Engineer: The target is a bacterial Pleckstrin homology domain-containing protein: MGFFDSMMGNAGNMDPQDVVNKLAEDRVLIDGERVVKAFNLFRDFVVFTDWRIISVDVQGLTGKKKSYETLPYSSISRFSVETAGTMDMDSEIDIYVSSATTPTVALEIRDNEALKEIQNLLATALRKS

The starting antibody Fv is: VH: EVQLLESGGDLIQPGGSLRLSCAASGVPLARKYFSWVRQAPGKGLEWVSIIRKNDDTEYADSVKGRFTISRDNSKNTLYLQMHSLRAEDTAVYYCARDYKFLGMAVWGKGTTVTVSS VL: DIVMTQSPSFLSASVGDRVTITCRASQGIEDLLAWYQQKPGKAPKLLIQAASILKSGVPSRFSGSGSGTEFTLTISSLQPEDFATYYCQQLFDYPSTFGQGTKVEIK

Folding the sequences together gives this model.
Amino acid sequence: MGFFDSMMGNAGNMDPQDVVNKLAEDRVLIDGERVVKAFNLFRDFVVFTDWRIISVDVQGLTGKKKSYETLPYSSISRFSVETAGTMDMDSEIDIYVSSATTPTVALEIRDNEALKEIQNLLATALRKS
Amino acid sequence: EVQLLESGGDLIQPGGSLRLSCAASGVPLARKYFSWVRQAPGKGLEWVSIIRKNDDTEYADSVKGRFTISRDNSKNTLYLQMHSLRAEDTAVYYCARDYKFLGMAVWGKGTTVTVSS
Amino acid sequence: DIVMTQSPSFLSASVGDRVTITCRASQGIEDLLAWYQQKPGKAPKLLIQAASILKSGVPSRFSGSGSGTEFTLTISSLQPEDFATYYCQQLFDYPSTFGQGTKVEIK
């Protein structure tokens, strides 16, 4: 089973168990870590666990190269949302640590429902952290 | 909305050096993919280089070791530093906002580099 | 390197014609192919993403199909503004190579 089913066009909610399986090869999750939600971002995906965000950037399909960026909710200082206009490719969520002016994680999101859910998850995480 | 504007193209002798700039507006450059693509006179498109969201880079074999892609997020500007220029580097150079597996959705107008004696 | 071969290289057509351009990859690239339109003196314009996804704002007369090694761009009814050069690009592996182009001219 490859990473995501070569999804065409739209990001969508992912089955948490499928995410656990996809991350297992590189042992990304620690023992007892629970996947809460995950979203397809066309060949990329973002994972929300019980304590952190994991952004997965697929960098090439030959050799199956991936970049994992992880960010505990407690480290997030702020985030910004730029919604896509009619002619834009996607909306963007930028996530920052401390007083940084450059985002630590940048998510490019084409699915409006995924955008709303991710924004809500981030806002909830910042409130409780 | 998002706009890219290249500059720095010039007439230069073989062996020379030149730095191209690509000023972005309407989008921050940080944590995004950008590419350079060139087009020789009367020829097709040739991918030159990409900078990834984590600042990893890739180059076409024809420019590897001679060209360096980089960015300055504080100036919202992408660069292509070119050294040891050759006649075959003569082209219009485009910068592009790169969406990786979804292609290049925003292009600049191009800047012309001519390498000749 | 993955070689992208377009056919035909040159095509003469009339307004209203159905136009088909083919792009063949030297190895399987899944659906990771884009199509671009370029008019003289202008930058390329993205038309089709992931072989078949029409970019927002592109007229519905444009469509793409294919996967693996063989891909097609179709213009269902050619309009005067469609006379241009068309390029495919594979996005499967670096270097991310383009086809040589197909010039569509008025008959």

What is the site like?

Analyst: The target offers acidic strand residues, including D44, D57, E69, E92, D94 and E108, and loops bearing hydrophobic F42, L61 and M89 and basic R43, K65 and R110. Antibody residues are marked heavy or light and numbered sequentially along each chain. Every structure and effect on binding here comes from computation, not experiment.

Engineer: What does heavy D56E+Y99Q+F101V do?

Analyst: It is predicted to impair binding greatly. Heavy V101 still meets target F42 and R43, but lacks the ring's reach to V58 and L61. Heavy Q99 trades packing against M89 and D90 for a hydrogen bond to D90, while heavy E56 preserves the K65 salt bridge. Lost hydrophobic contact is the likely cost.

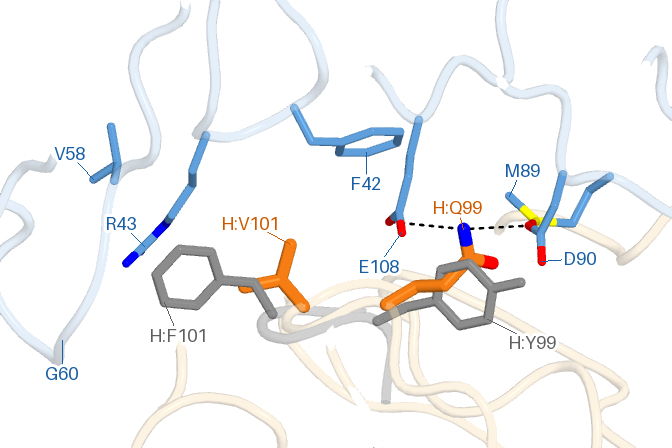
Heavy F101V+Y99Q, with old side chains gray and new ones orange, near target F42, R43, V58 and M89 in blue. Only one of the repeated predictions is pictured each time, with dashes for its possible hydrogen bonds; some don't hold up in repeat predictions, and the text doesn't count them.

Engineer: And heavy R31P + light D31M+L32P?

Analyst: The predicted effect is strongly negative. Heavy P31 forfeits the salt bridge to target E69 and the hydrogen bond to T104's backbone. Light M31 leaves R43 for F4, and light P32 loses leucine's contacts with F42, R43 and L61. The pose also shifts, and no single substitution can be blamed.

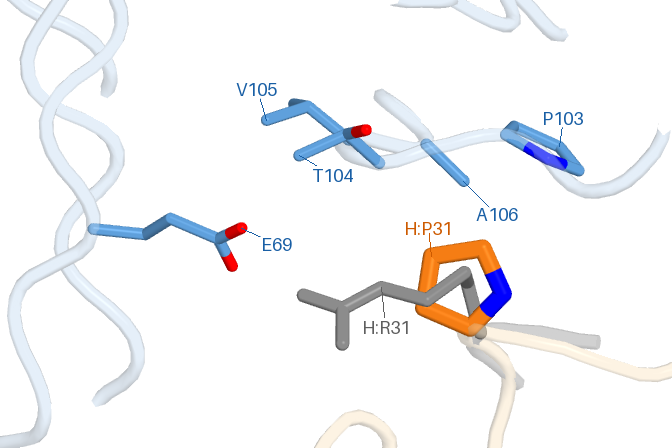
Heavy R31P with target E69, P103 and T104.

Engineer: What about heavy K32R?

Analyst: It is predicted to improve binding. Lysine pairs with target E92, whereas arginine bridges to both E92 and D94, probably because its broad guanidinium group can span neighbouring carboxylates. Heavy R97 also gains a bridge to E92. This mutant becomes the template, the design that receives subsequent substitutions.

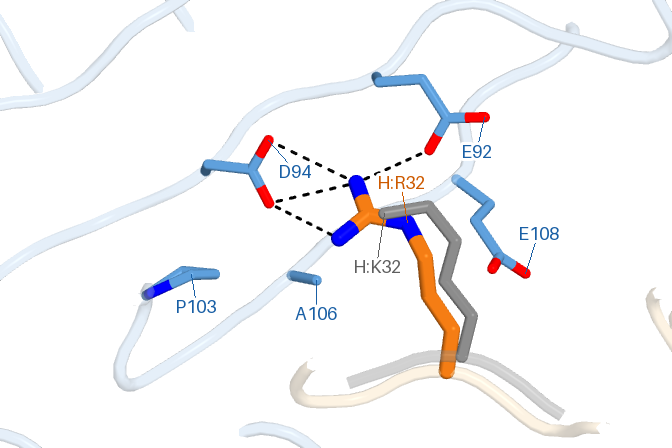
Heavy K32R with target E92 and D94.

Engineer: How does heavy Y99S+F101R + light L32P fare?

Analyst: Predicted binding is much impaired. Heavy R101 abandons target F42 and V58 and brings positive charge close to R43. Light P32 loses its hold on the same patch, and heavy S99 hydrogen-bonds to E108 but leaves M89. Repulsion and lost packing plausibly combine.

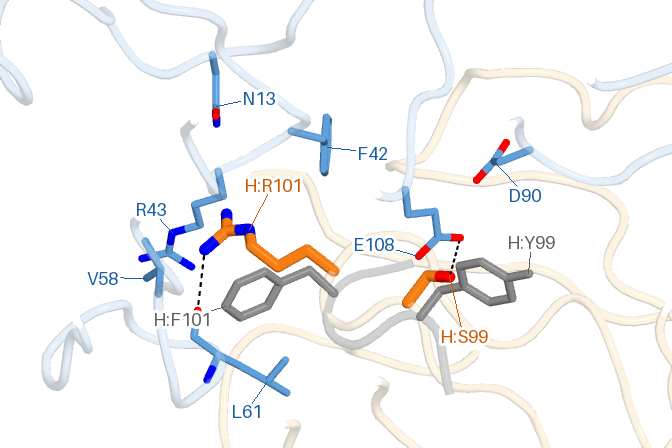
Heavy F101R+Y99S with target F42, R43, L61 and E108.

Engineer: And light S56N?

Analyst: Predicted binding is essentially unchanged, so the template keeps serine. Its hydrogen bond to the target T86 backbone gives way to glancing contact with T86, M87 and D88, suggesting that this bond contributes little.

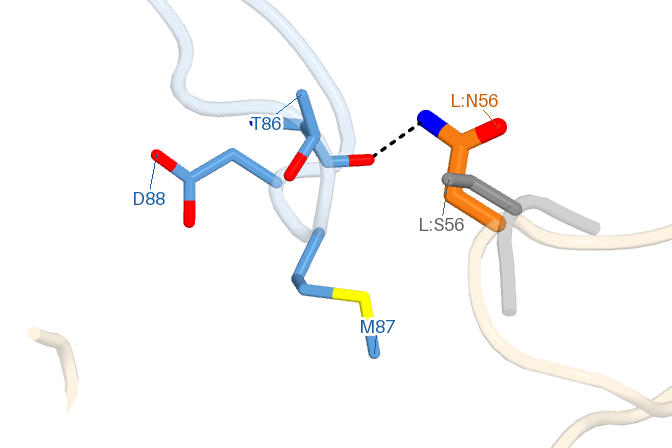
Light S56N with target T86, M87 and D88.

Engineer: What comes of heavy P28L+R52K + light Q49F?

Analyst: The predicted effect is positive, and all three enter the template. Light F49, a framework residue, retains target M89 and adds R110, both good partners for an aromatic ring. Heavy K52 stays against Q59 without arginine's close approach to positive K65. Heavy L28 rests on P103, as proline does. Better packing and less repulsion may both help, but their shares are unresolved.

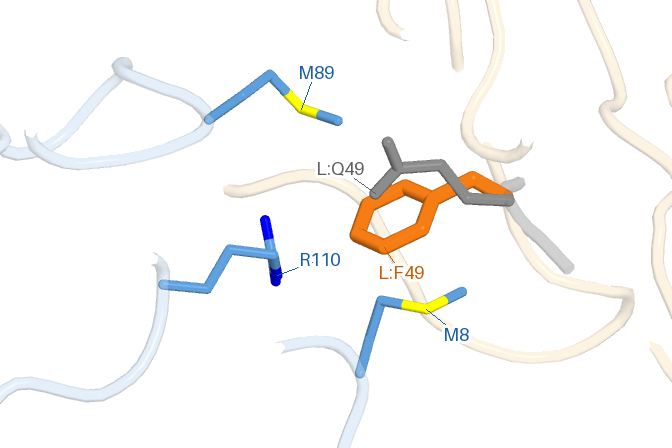
Light Q49F with target M89 and R110.

Engineer: What about heavy R97L+L102Y + light F92G?

Analyst: This mutant is predicted to impair binding severely. Heavy L97 loses the salt bridges to target E92 and E108, and light G92 replaces ring packing against L61 with a backbone hydrogen bond. Heavy Y102 keeps F42 and M89 and adds R110, apparently without making up the loss.

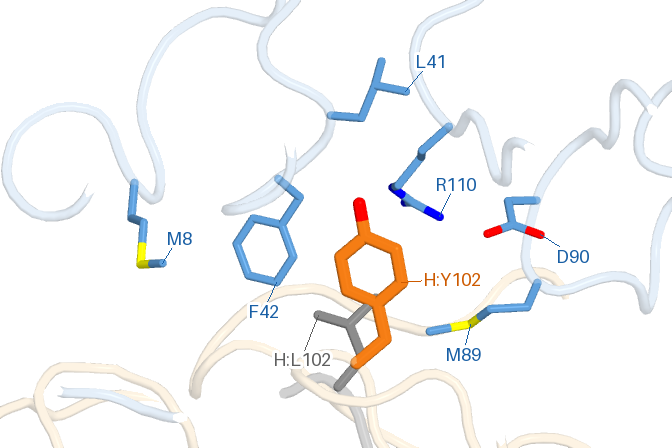
Heavy L102Y with target F42, M89 and R110.

Engineer: And light E30M+I53W+D93Y?

Analyst: It has a large negative predicted effect. Light W53 makes new contacts with target F4, D5 and M87, and light Y93 stays on T62. However, light M30 swaps the R43 salt bridge for contact with F3, and heavy Y99 comes away from M89 and D90. The added contacts seem a poor exchange.

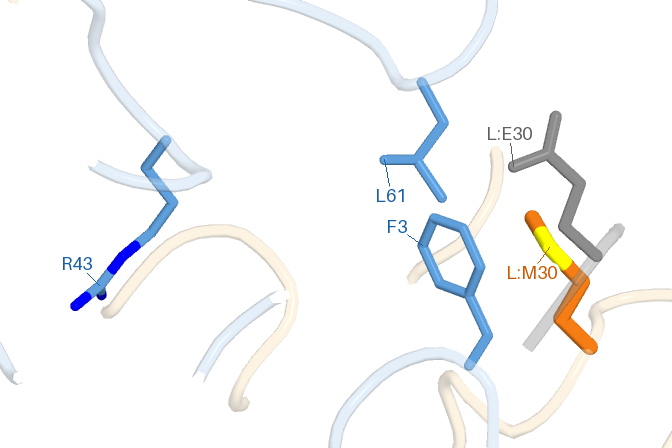
Light E30M with target F3 and R43.

Engineer: How about heavy K53F+N54Q+L102D?

Analyst: It is predicted to impair binding sharply. Heavy F53 lies against target D57, Q59 and S67 but loses lysine's hydrogen bond to the A106 backbone. Heavy Q54 keeps the bond to S67 and drops Q59. Heavy D102 gains an R110 salt bridge but leaves M89, and a carboxylate may be costly beside hydrophobic F42.

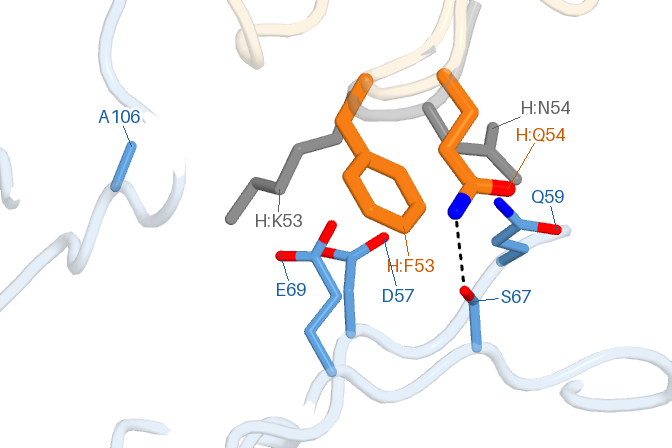
Heavy K53F+N54Q with target D57, Q59, S67 and A106.

Engineer: What does heavy R32Y do?

Analyst: The predicted effect is negative. Tyrosine contacts target E92, A106 and E108 and hydrogen-bonds to D94, but arginine's salt bridges to E92 and D94 disappear. This lone substitution suggests that charge matters more than packing here.

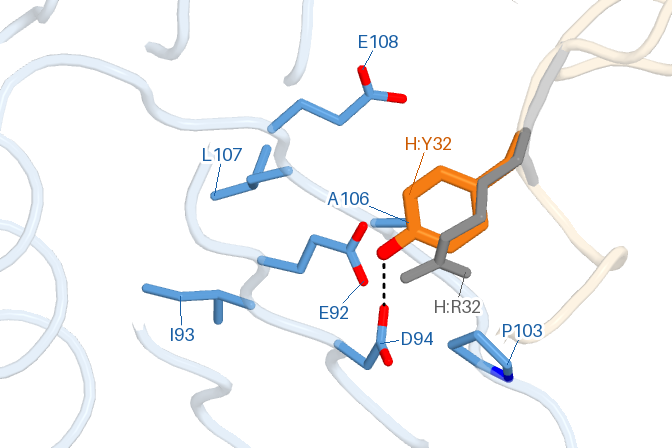
Heavy R32Y with target E92, D94, A106 and E108.

Engineer: And heavy N54H+F101S + light D93N?

Analyst: Predicted binding falls steeply. Where phenylalanine spans target F42, R43, V58, G60 and L61, heavy S101 only grazes R43, probably leaving that patch poorly covered. Light N93 also loses T62, while heavy H54 exchanges a hydrogen bond to Q59 for one to E69.

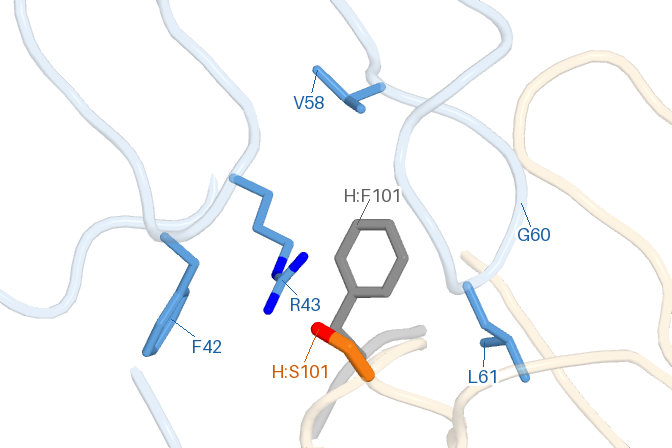
Heavy F101S with target F42, R43, V58, G60 and L61.

Engineer: What about heavy Y33W+F101R + light E30V?

Analyst: Together they are predicted to impair binding greatly. Heavy W33, lacking tyrosine's hydroxyl, loses the bond to target D57 and sits against Q59. Heavy R101 leaves the F42 patch for M8, and uncharged light V30 cannot pair with R43. Any of these losses could contribute.

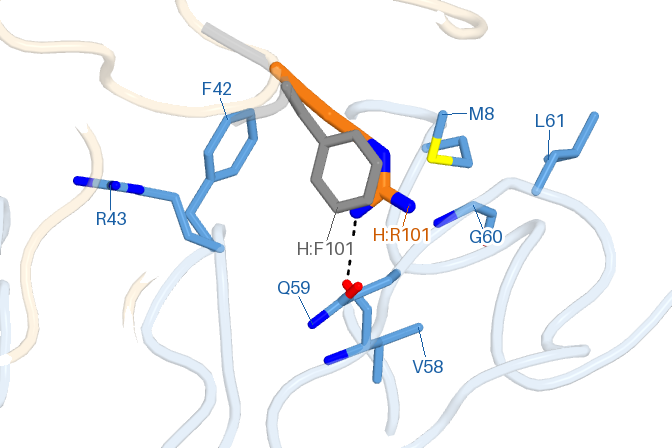
Heavy F101R with target M8, F42 and R43.

Engineer: How does heavy R32L+Y33V + light Y94F compare?

Analyst: The predicted effect is strongly negative, though the mutant cannot be placed reliably, so its contacts offer no explanation. In the template, heavy R32 pairs with target E92 and D94, heavy Y33 bonds to D57, and light Y94 just brushes Q59. Removing the acids' polar partners is a plausible cause.

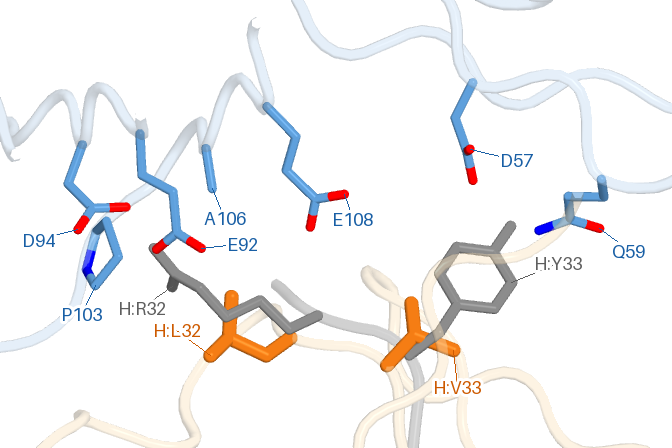
Heavy R32L+Y33V laid onto the template's pose, with target D57, E92 and D94.

Engineer: And light D31E?

Analyst: The predicted effect is neutral, and the template keeps aspartate. The longer acid maintains the salt bridge to target R43, so either length seems acceptable, even though light L32 loses contact with L61.

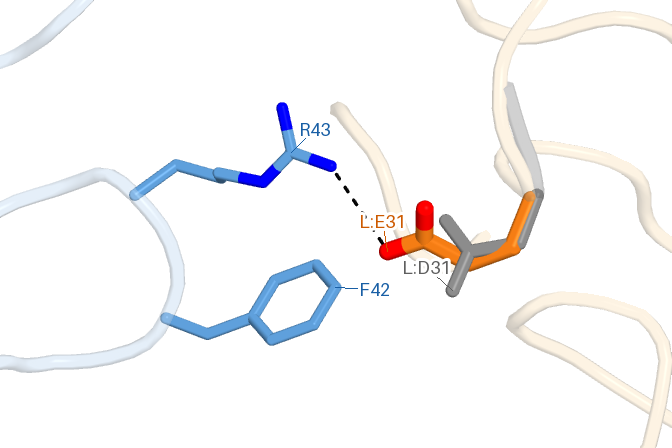
Light D31E with target F42 and R43.

Engineer: Which design comes out best overall?

Analyst: The template carrying heavy P28L+K32R+R52K + light Q49F, which is predicted to bind far better than the start, with a confidently modelled interface. Its sequence is: VH: EVQLLESGGDLIQPGGSLRLSCAASGVLLARRYFSWVRQAPGKGLEWVSIIKKNDDTEYADSVKGRFTISRDNSKNTLYLQMHSLRAEDTAVYYCARDYKFLGMAVWGKGTTVTVSS VL: DIVMTQSPSFLSASVGDRVTITCRASQGIEDLLAWYQQKPGKAPKLLIFAASILKSGVPSRFSGSGSGTEFTLTISSLQPEDFATYYCQQLFDYPSTFGQGTKVEIK

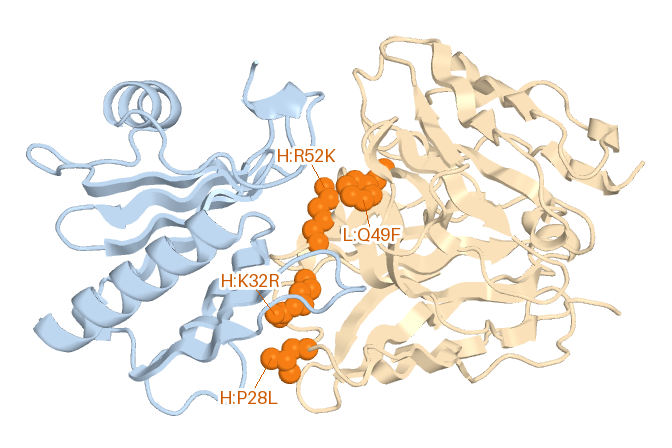
The final complex, with the target pale blue, the antibody pale orange and side chains that differ from the start as orange spheres.

Engineer: What does this target want from a binder?

Analyst: The predictions favor positive side chains facing the acidic strands. The clearest case is arginine at heavy 32, opposite target E92 and D94. Heavy R31 also pairs with E69, heavy R97 with E92 and E108, and heavy K100 with D44 and D57, while heavy Y33 hydrogen-bonds to D57. Target R43 takes acids at light 30 and 31.

They also favor aromatic or hydrophobic cover for the loops: heavy F101, light L32 and light F92 around target F42 and L61, and heavy Y99, heavy L102 and light F49 around M89. That evidence comes from combined substitutions, so individual contributions are less certain.

The predictions disfavor mutants that shrink or charge heavy 101, put proline at light 32, or neutralize the salt-bridging residues, even when new contacts appear elsewhere.